Side-chain substitutions in a minibinder designed against a PadR-family regulator

The target was a bacterial transcription regulator containing a PadR N-terminal domain. Its site was a mostly helical surface on which aliphatic and aromatic side chains lay among polar and charged ones.

Target sequence: MMNELRDGDIDELLSAWEETYKKGQLTLWIFLALKAGEKYVDEIRAFVAERSQATMYCEEQSLYRVLRKFEHVHIVTHVLRKGNKGPDRKYYSLTPLGIALFDRFVDRNINLFFQPDIKNILLS

Starting binder, 78 residues: SSDLAEQLFDVMMSELMKNFFLMIYALRSGDKKAIKKVKKRLKKLNKFFDRFLESDDDMDDEEFEEMIDDYYSDDDDD

Backbone model:
Amino acid sequence: MMNELRDGDIDELLSAWEETYKKGQLTLWIFLALKAGEKYVDEIRAFVAERSQATMYCEEQSLYRVLRKFEHVHIVTHVLRKGNKGPDRKYYSLTPLGIALFDRFVDRNINLFFQPDIKNILLS
Amino acid sequence: SSDLAEQLFDVMMSELMKNFFLMIYALRSGDKKAIKKVKKRLKKLNKFFDRFLESDDDMDDEEFEEMIDDYYSDDDDD
Repeated sequence: MMNELRDGDIDELLSAWEETYKKGQLTLWIFLALKAGEKYVDEIRAFVAERSQATMYCEEQSLYRVLRKFEHVHIVTHVLRKGNKGPDRKYYSLTPLGIALFDRFVDRNINLFFQPDIKNILLS
Repeated sequence: SSDLAEQLFDVMMSELMKNFFLMIYALRSGDKKAIKKVKKRLKKLNKFFDRFLESDDDMDDEEFEEMIDDYYSDDDDD
């Protein structure tokens, strides 16, 4: 028996993926922000909003929750730096482990599309 | 441990890409069993993301291991 796809089946599956992608995309943007240099929370949020051209917004509490979890497994770390007024700020960065994991992910999943033959197809 | 970090990172980053390609394959094949399977995998990944992104609790290694195991489990009682 041949299976037949309806437009509704395609839309439903694509919608499920897009919903999940939006949640996972936040983590990608956090890693991009930290790869670009150490940042405190407001700087990470600004990076994500600006570099995603306002398609992604990072709630502060969600960001703290993610950073704590990645810090627990030693992917992220922080240092305290003095603020001008008010308390010291936590500046977050990727650990050597975090950098290695992210660079491997980029090499396996992203850099493929920048190979000259593939890039030329994508940009033609 | 670094093994736990790698597993957690793989679910958070690599599984999204894997499920994207599985979705494309299922749609191109028209195989309704493949479509149902990808929907199930996406539901588990979405649940993993919700727990990871929304939990306020400090998670210990056992809790992270449970989350990862739940994601890779074939058990669909939920």

The binder's first helix lay across hydrophobic target residues including Trp17, Val73 and Phe105. Its second helix followed the target from Leu5 to Gly24 and reached Val66, while the ensuing loop and third helix met the stretch from Arg65 to Val73. All structures and effects on binding were computational predictions, not measurements. Each design was compared with the parent sequence, meaning the best one found up to that point.

The first design, M12D/K39W, was predicted to bind less well than the parent sequence. In the binder's first helix, Met12 had rested against the target's Thr27 and Phe70; aspartate hydrogen-bonded to Thr27 but lost Phe70. In the second helix, Lys39 had formed a salt bridge with the target's Glu12, whereas tryptophan lay against Leu13. A charge in hydrophobic surroundings or the bulky indole could have been responsible, but their effects could not be separated.

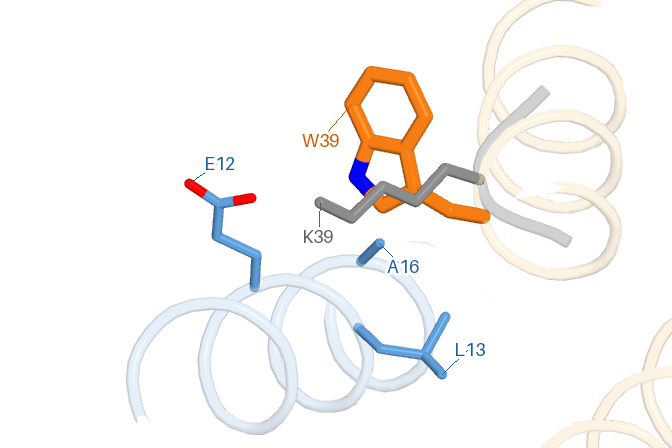
K39W beside target Glu12, Leu13 and Ala16, with the old side chain gray, the new one orange and target residues blue. Each close-up shows one of several predicted models, with close polar atoms joined by dashes; the discussion ignores those that don't recur across predictions.

L42I probably meant a loss in predicted affinity. Both isomers, at this second-helix position, touched the target's Ala16 and Trp17, but binder Ile35 lost contact with target Leu13, as did binder Phe9 with target Ile75. Branching closer to the backbone may have altered how the helices settled.

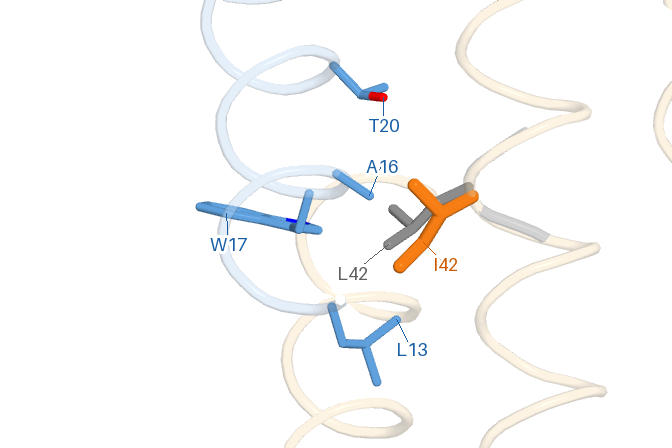
L42I with target Leu13, Ala16, Trp17 and Thr20.

With L45S, the modelled binder appeared to hold the target less tightly. Leu45, in its second helix, had covered the target's Thr20, which serine scarcely reached, and the salt bridge from binder Asp58 to target Arg68 also disappeared. A small polar group presumably made a poorer partner for the threonine's methyl group.

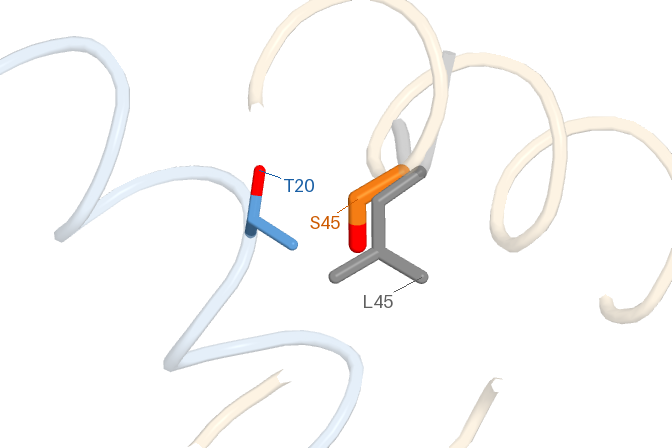
L45S next to target Thr20.

Between N19R and the parent sequence, the prediction was a tie. Asparagine and arginine alike only grazed the target's Trp17 from the first helix, so the added length and charge apparently found no partner.

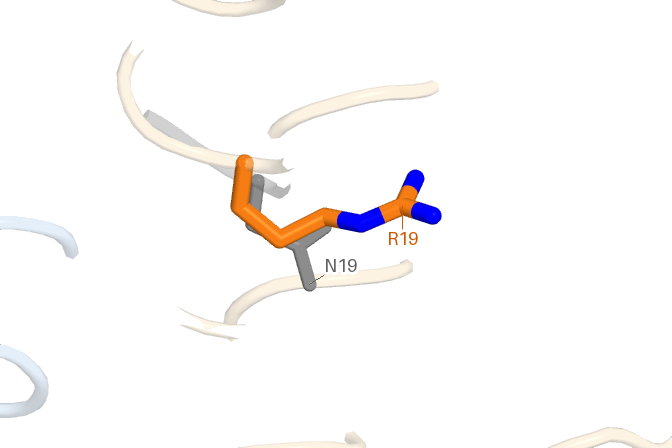
N19R, with no target residue near enough to be drawn.

S55G probably made no real difference to computed affinity. This loop residue hydrogen-bonded to the target's Lys69 through the backbone, an interaction that glycine preserved. Its neighbour Asp56 exchanged a salt bridge with target Arg65 for a backbone hydrogen bond to Lys69, suggesting that the loop could rearrange at little cost.

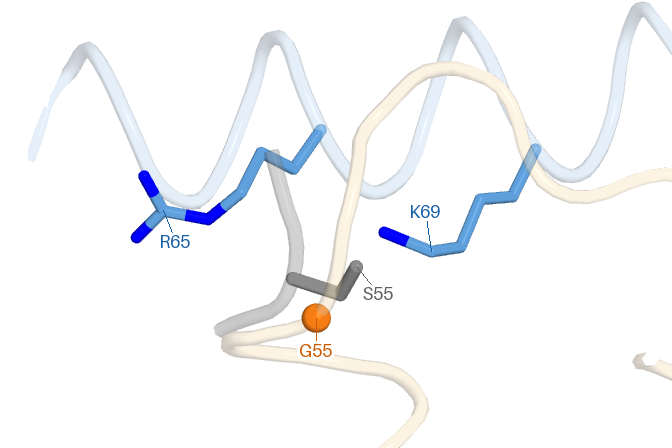
S55G alongside target Arg65 and Lys69.

Carrying L42I/D61S, the binder was expected to bind about as tightly as before. Ile42 kept the contacts with the target's Ala16 and Trp17 and added Leu13, while serine in the third helix gave up the hydrogen bond from Asp61 to target His72. The contacts did not establish why the pair was tolerated when L42I alone had not been. The starting binder remained the parent sequence.

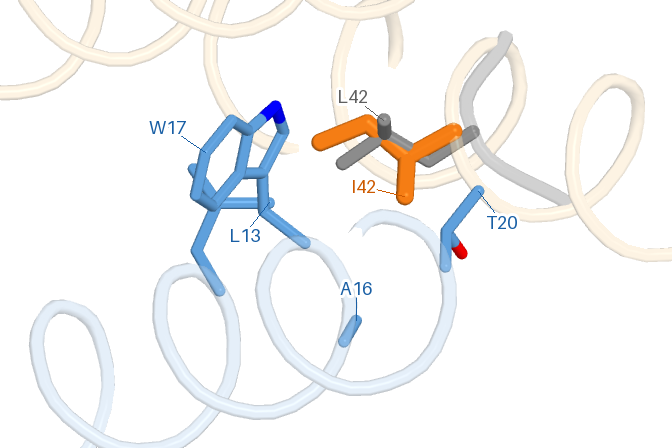
L42I, from the L42I/D61S design, among target Leu13, Ala16, Trp17 and Thr20.

Set against the parent sequence, K39L had the advantage in predicted binding. Leucine surrendered the salt bridge to the target's Glu12 but still lay against that residue and now also met Leu13. An exposed salt bridge often contributes little because water competes for both charges, so the extra hydrophobic contact plausibly outweighed it. Tryptophan had also reached Leu13, but only in company with M12D. K39L was carried forward.

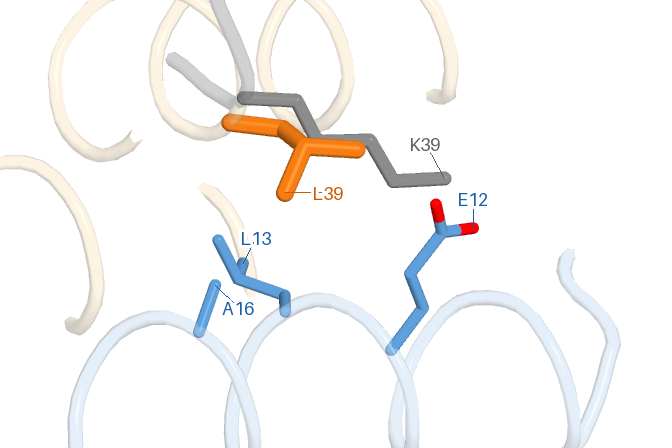
K39L with target Glu12, Leu13 and Ala16.

For A5L, the calculation pointed to a large loss of affinity. Ala5, early in the binder's first helix, had fitted against the target's Val73 and Ile75. The leucine design could not be placed reliably on the target, so its contacts were unknown. The likeliest inference was that a space suited to a methyl group could not accept the larger side chain.

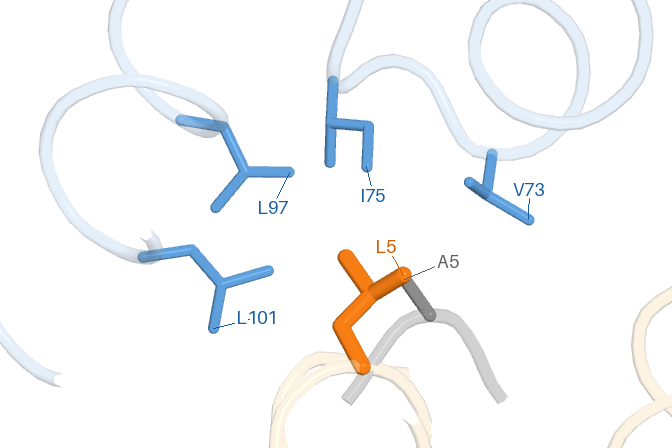
A5L near target Val73, Ile75, Leu97 and Leu101.

With F49S, the binder was predicted to bind far less tightly. From the second helix, the ring of Phe49 had spanned the target's Thr20, Lys23 and Gly24, of which serine retained only Lys23. Binder Met12 also lost its contact with target Thr27. Glycine leaves a hollow on a helix surface that a ring can fill, and serine probably left it empty.

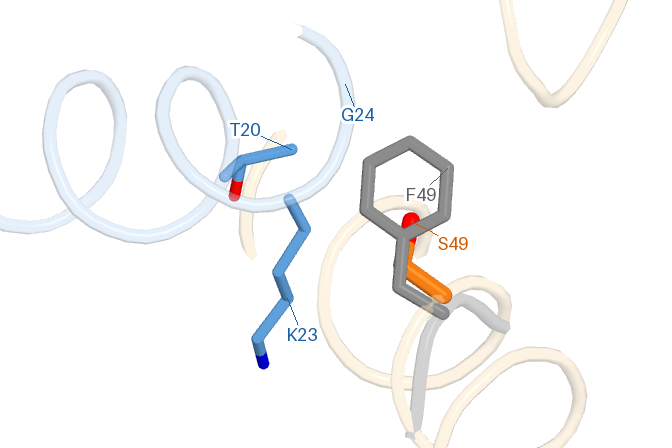
F49S opposite target Thr20, Lys23 and Gly24.

The computed comparison of V38I with the parent sequence favored the parent. Both residues touched the target's Leu13 from the second helix, while farther away binder Leu8 lost target Phe70 and binder Ser2 gained target Leu97. The additional carbon may have shifted an already snug fit, although the local contacts offered no clear explanation.

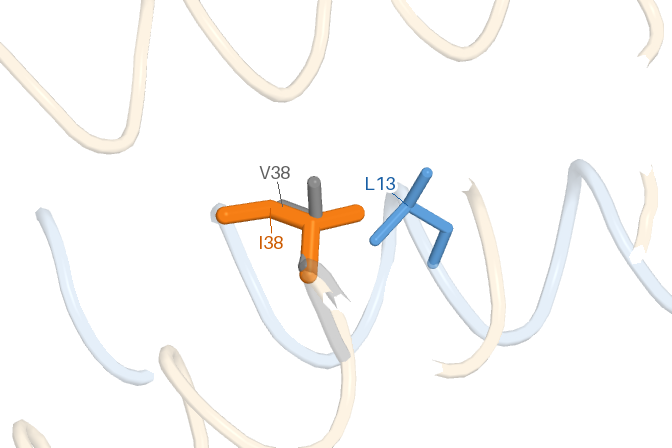
V38I beside target Leu13.

S2T/D56I probably left predicted affinity unchanged. At the start of the first helix, threonine, like serine, only brushed the target's Leu97. In the loop, isoleucine replaced a salt bridge to target Arg65 and a backbone hydrogen bond to Arg68 with simple packing against Arg65. Those polar interactions seemed dispensable, or else their loss was offset.

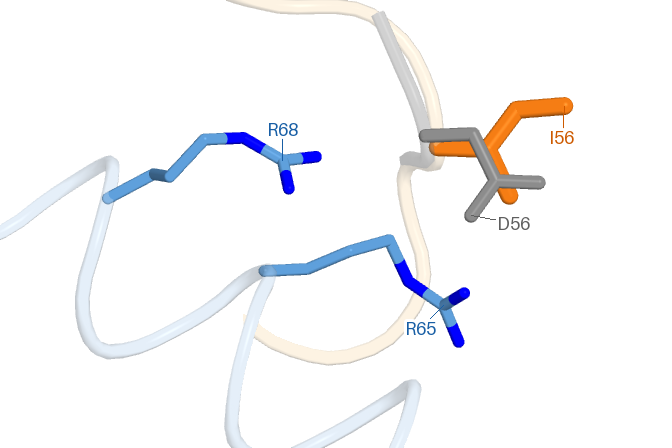
D56I with target Arg65 and Arg68.

With F49Y, the modelled binder appeared to grip the target more tightly. Tyrosine covered the same target residues as phenylalanine, namely Thr20, Lys23 and Gly24, so the contacts alone did not explain the gain. Together with the serine result, this suggested that the ring supplied the packing, while a hydroxyl at its edge may have suited the polar surroundings of the lysine. F49Y joined K39L in the parent sequence.

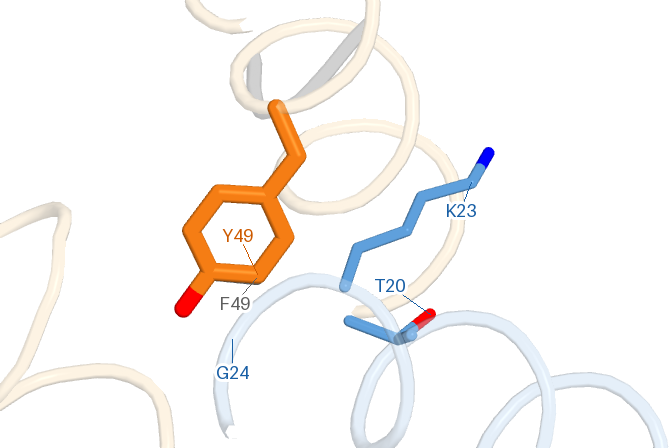
F49Y against target Thr20, Lys23 and Gly24.

N46S drew level with the parent sequence in predicted binding. Asn46, in the binder's second helix, had leaned on the target's Glu19 and Lys23 and hydrogen-bonded to Thr20 and Lys23. Serine kept only the bond to Lys23, which may have been sufficient here.

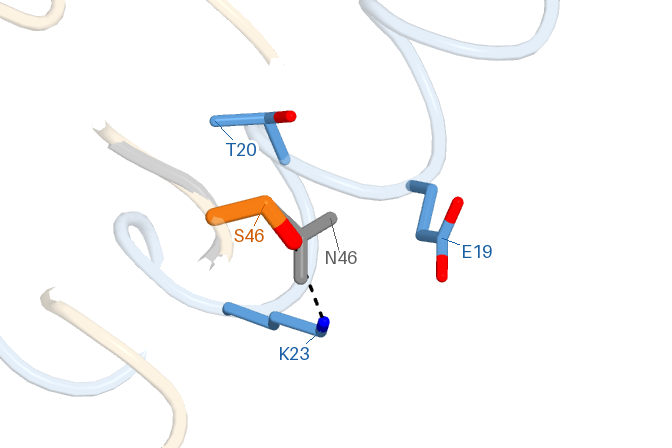
N46S with target Glu19, Thr20 and Lys23.

For N19Y/E54A, the likely reading was no real change in computed affinity. Before and after substitution, binder position 19 hardly reached the target's Trp17, and position 54, at the end of the second helix, hardly reached Arg65. Elsewhere, binder Lys43 gained a salt bridge to target Glu12 and binder Ile35 lost target Leu5, without evident net effect.

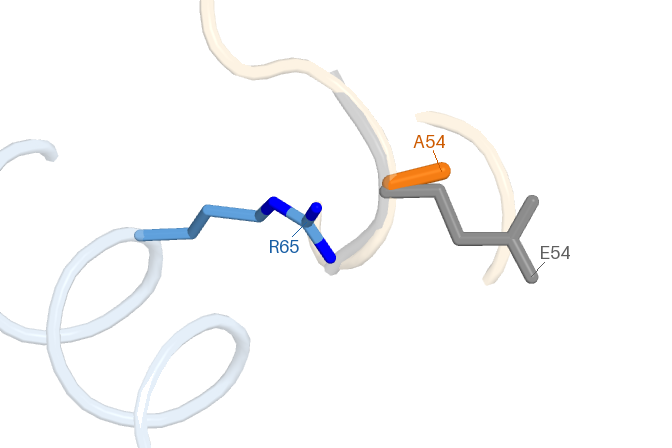
E54A near target Arg65.

With S2E, the binder was expected to hold the target just as tightly. Glutamate made fuller contact with the target's Leu97 than serine had, and binder Lys43 and Asn46 gained polar interactions with target Glu12 and Glu19, respectively. A charged side chain at the end of a helix probably had little to gain from touching a leucine.

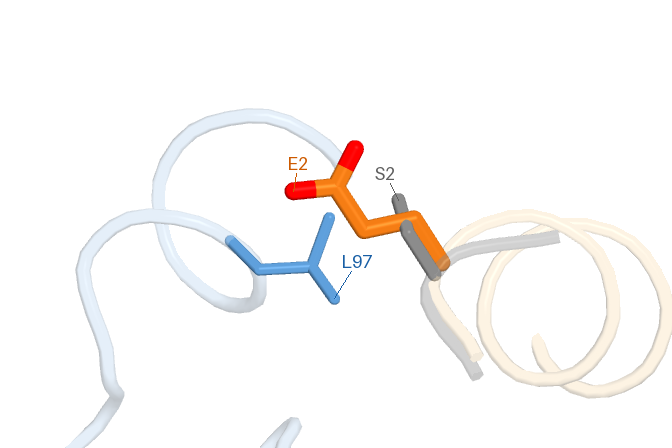
S2E beside target Leu97.

E63D and the parent sequence were evenly matched in the prediction. Neither acidic residue made persistent contact with the target from this third-helix position, which was consistent with the shorter side chain having no effect.

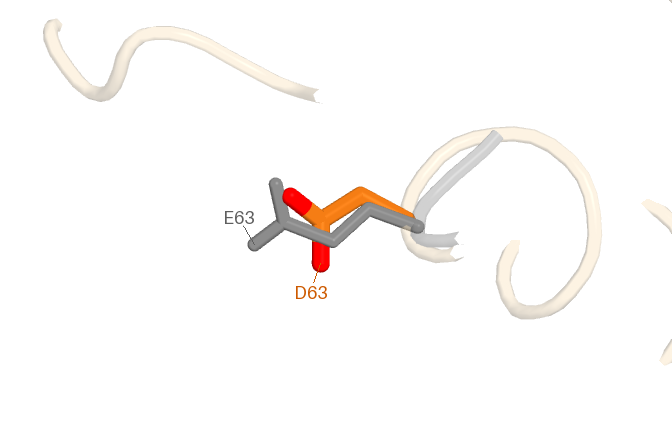
E63D, with no target residue within drawing distance.

L42I/L53Y probably brought a gain in predicted affinity. Ile42 added the target's Thr20 to the existing contacts with Ala16 and Trp17. Near the end of the second helix, Leu53 had touched only target Lys23. Tyrosine lay against Lys23, Leu26 and Val66, hydrogen-bonded to Thr27 and to the target backbone at Lys23 and Thr27, and made a backbone hydrogen bond with Arg65. A ring tipped with a hydroxyl seemed well matched to this partly polar recess. Since L42I had not helped in earlier backgrounds, tyrosine was a plausible source of the gain, but it was never tested alone and the result belonged to the pair. Both substitutions were kept.

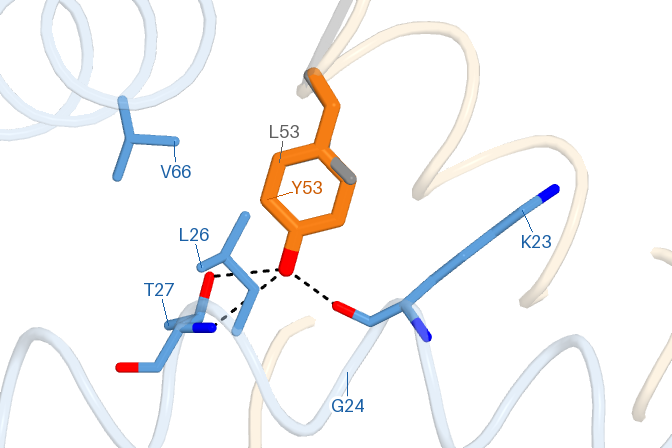
L53Y among target Lys23, Gly24, Leu26, Thr27 and Val66.

The best design overall was therefore K39L/L42I/F49Y/L53Y, which had a confidently modelled interface and was predicted to bind far better than the starting binder.

Final sequence: SSDLAEQLFDVMMSELMKNFFLMIYALRSGDKKAIKKVLKRIKKLNKFYDRFYESDDDMDDEEFEEMIDDYYSDDDDD

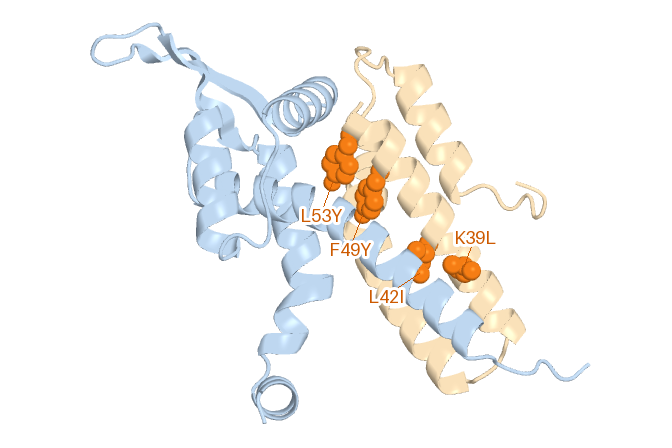
The whole final complex, with the target pale blue, the binder pale orange and side chains that differ from the start as orange spheres.

Taken together, the predictions favored a binder that presented two closely fitted, largely hydrophobic helices. On the first, Phe9, Met12, Met13, Leu16 and Phe20 covered a target surface that included Trp17, Thr27, Phe31 and Phe105, although none was varied on its own. Position 5 was best left as a small alanine against the target's Val73 and Ile75. On the second helix, the preferred residues were valine at 38 and leucine at 39 against target Leu13, leucine at 45 against Thr20, and an aromatic ring at 49, preferably tyrosine, over Gly24. Tyrosine at 53, accompanied by isoleucine at 42, supplied both packing and hydrogen bonds around the target's Lys23 and Thr27.

The predictions argued most strongly against added bulk at binder position 5 and loss of the ring at 49. They also disfavored serine at 45, isoleucine at 38, isoleucine alone at 42, and the M12D/K39W pair. Substitutions at 2, 19, 46, 54 and 63 and in the loop made little difference. Predicted affinity for this target was best served by aliphatic and aromatic side chains sized to fit its helical surface, particularly from Leu13 to Thr27.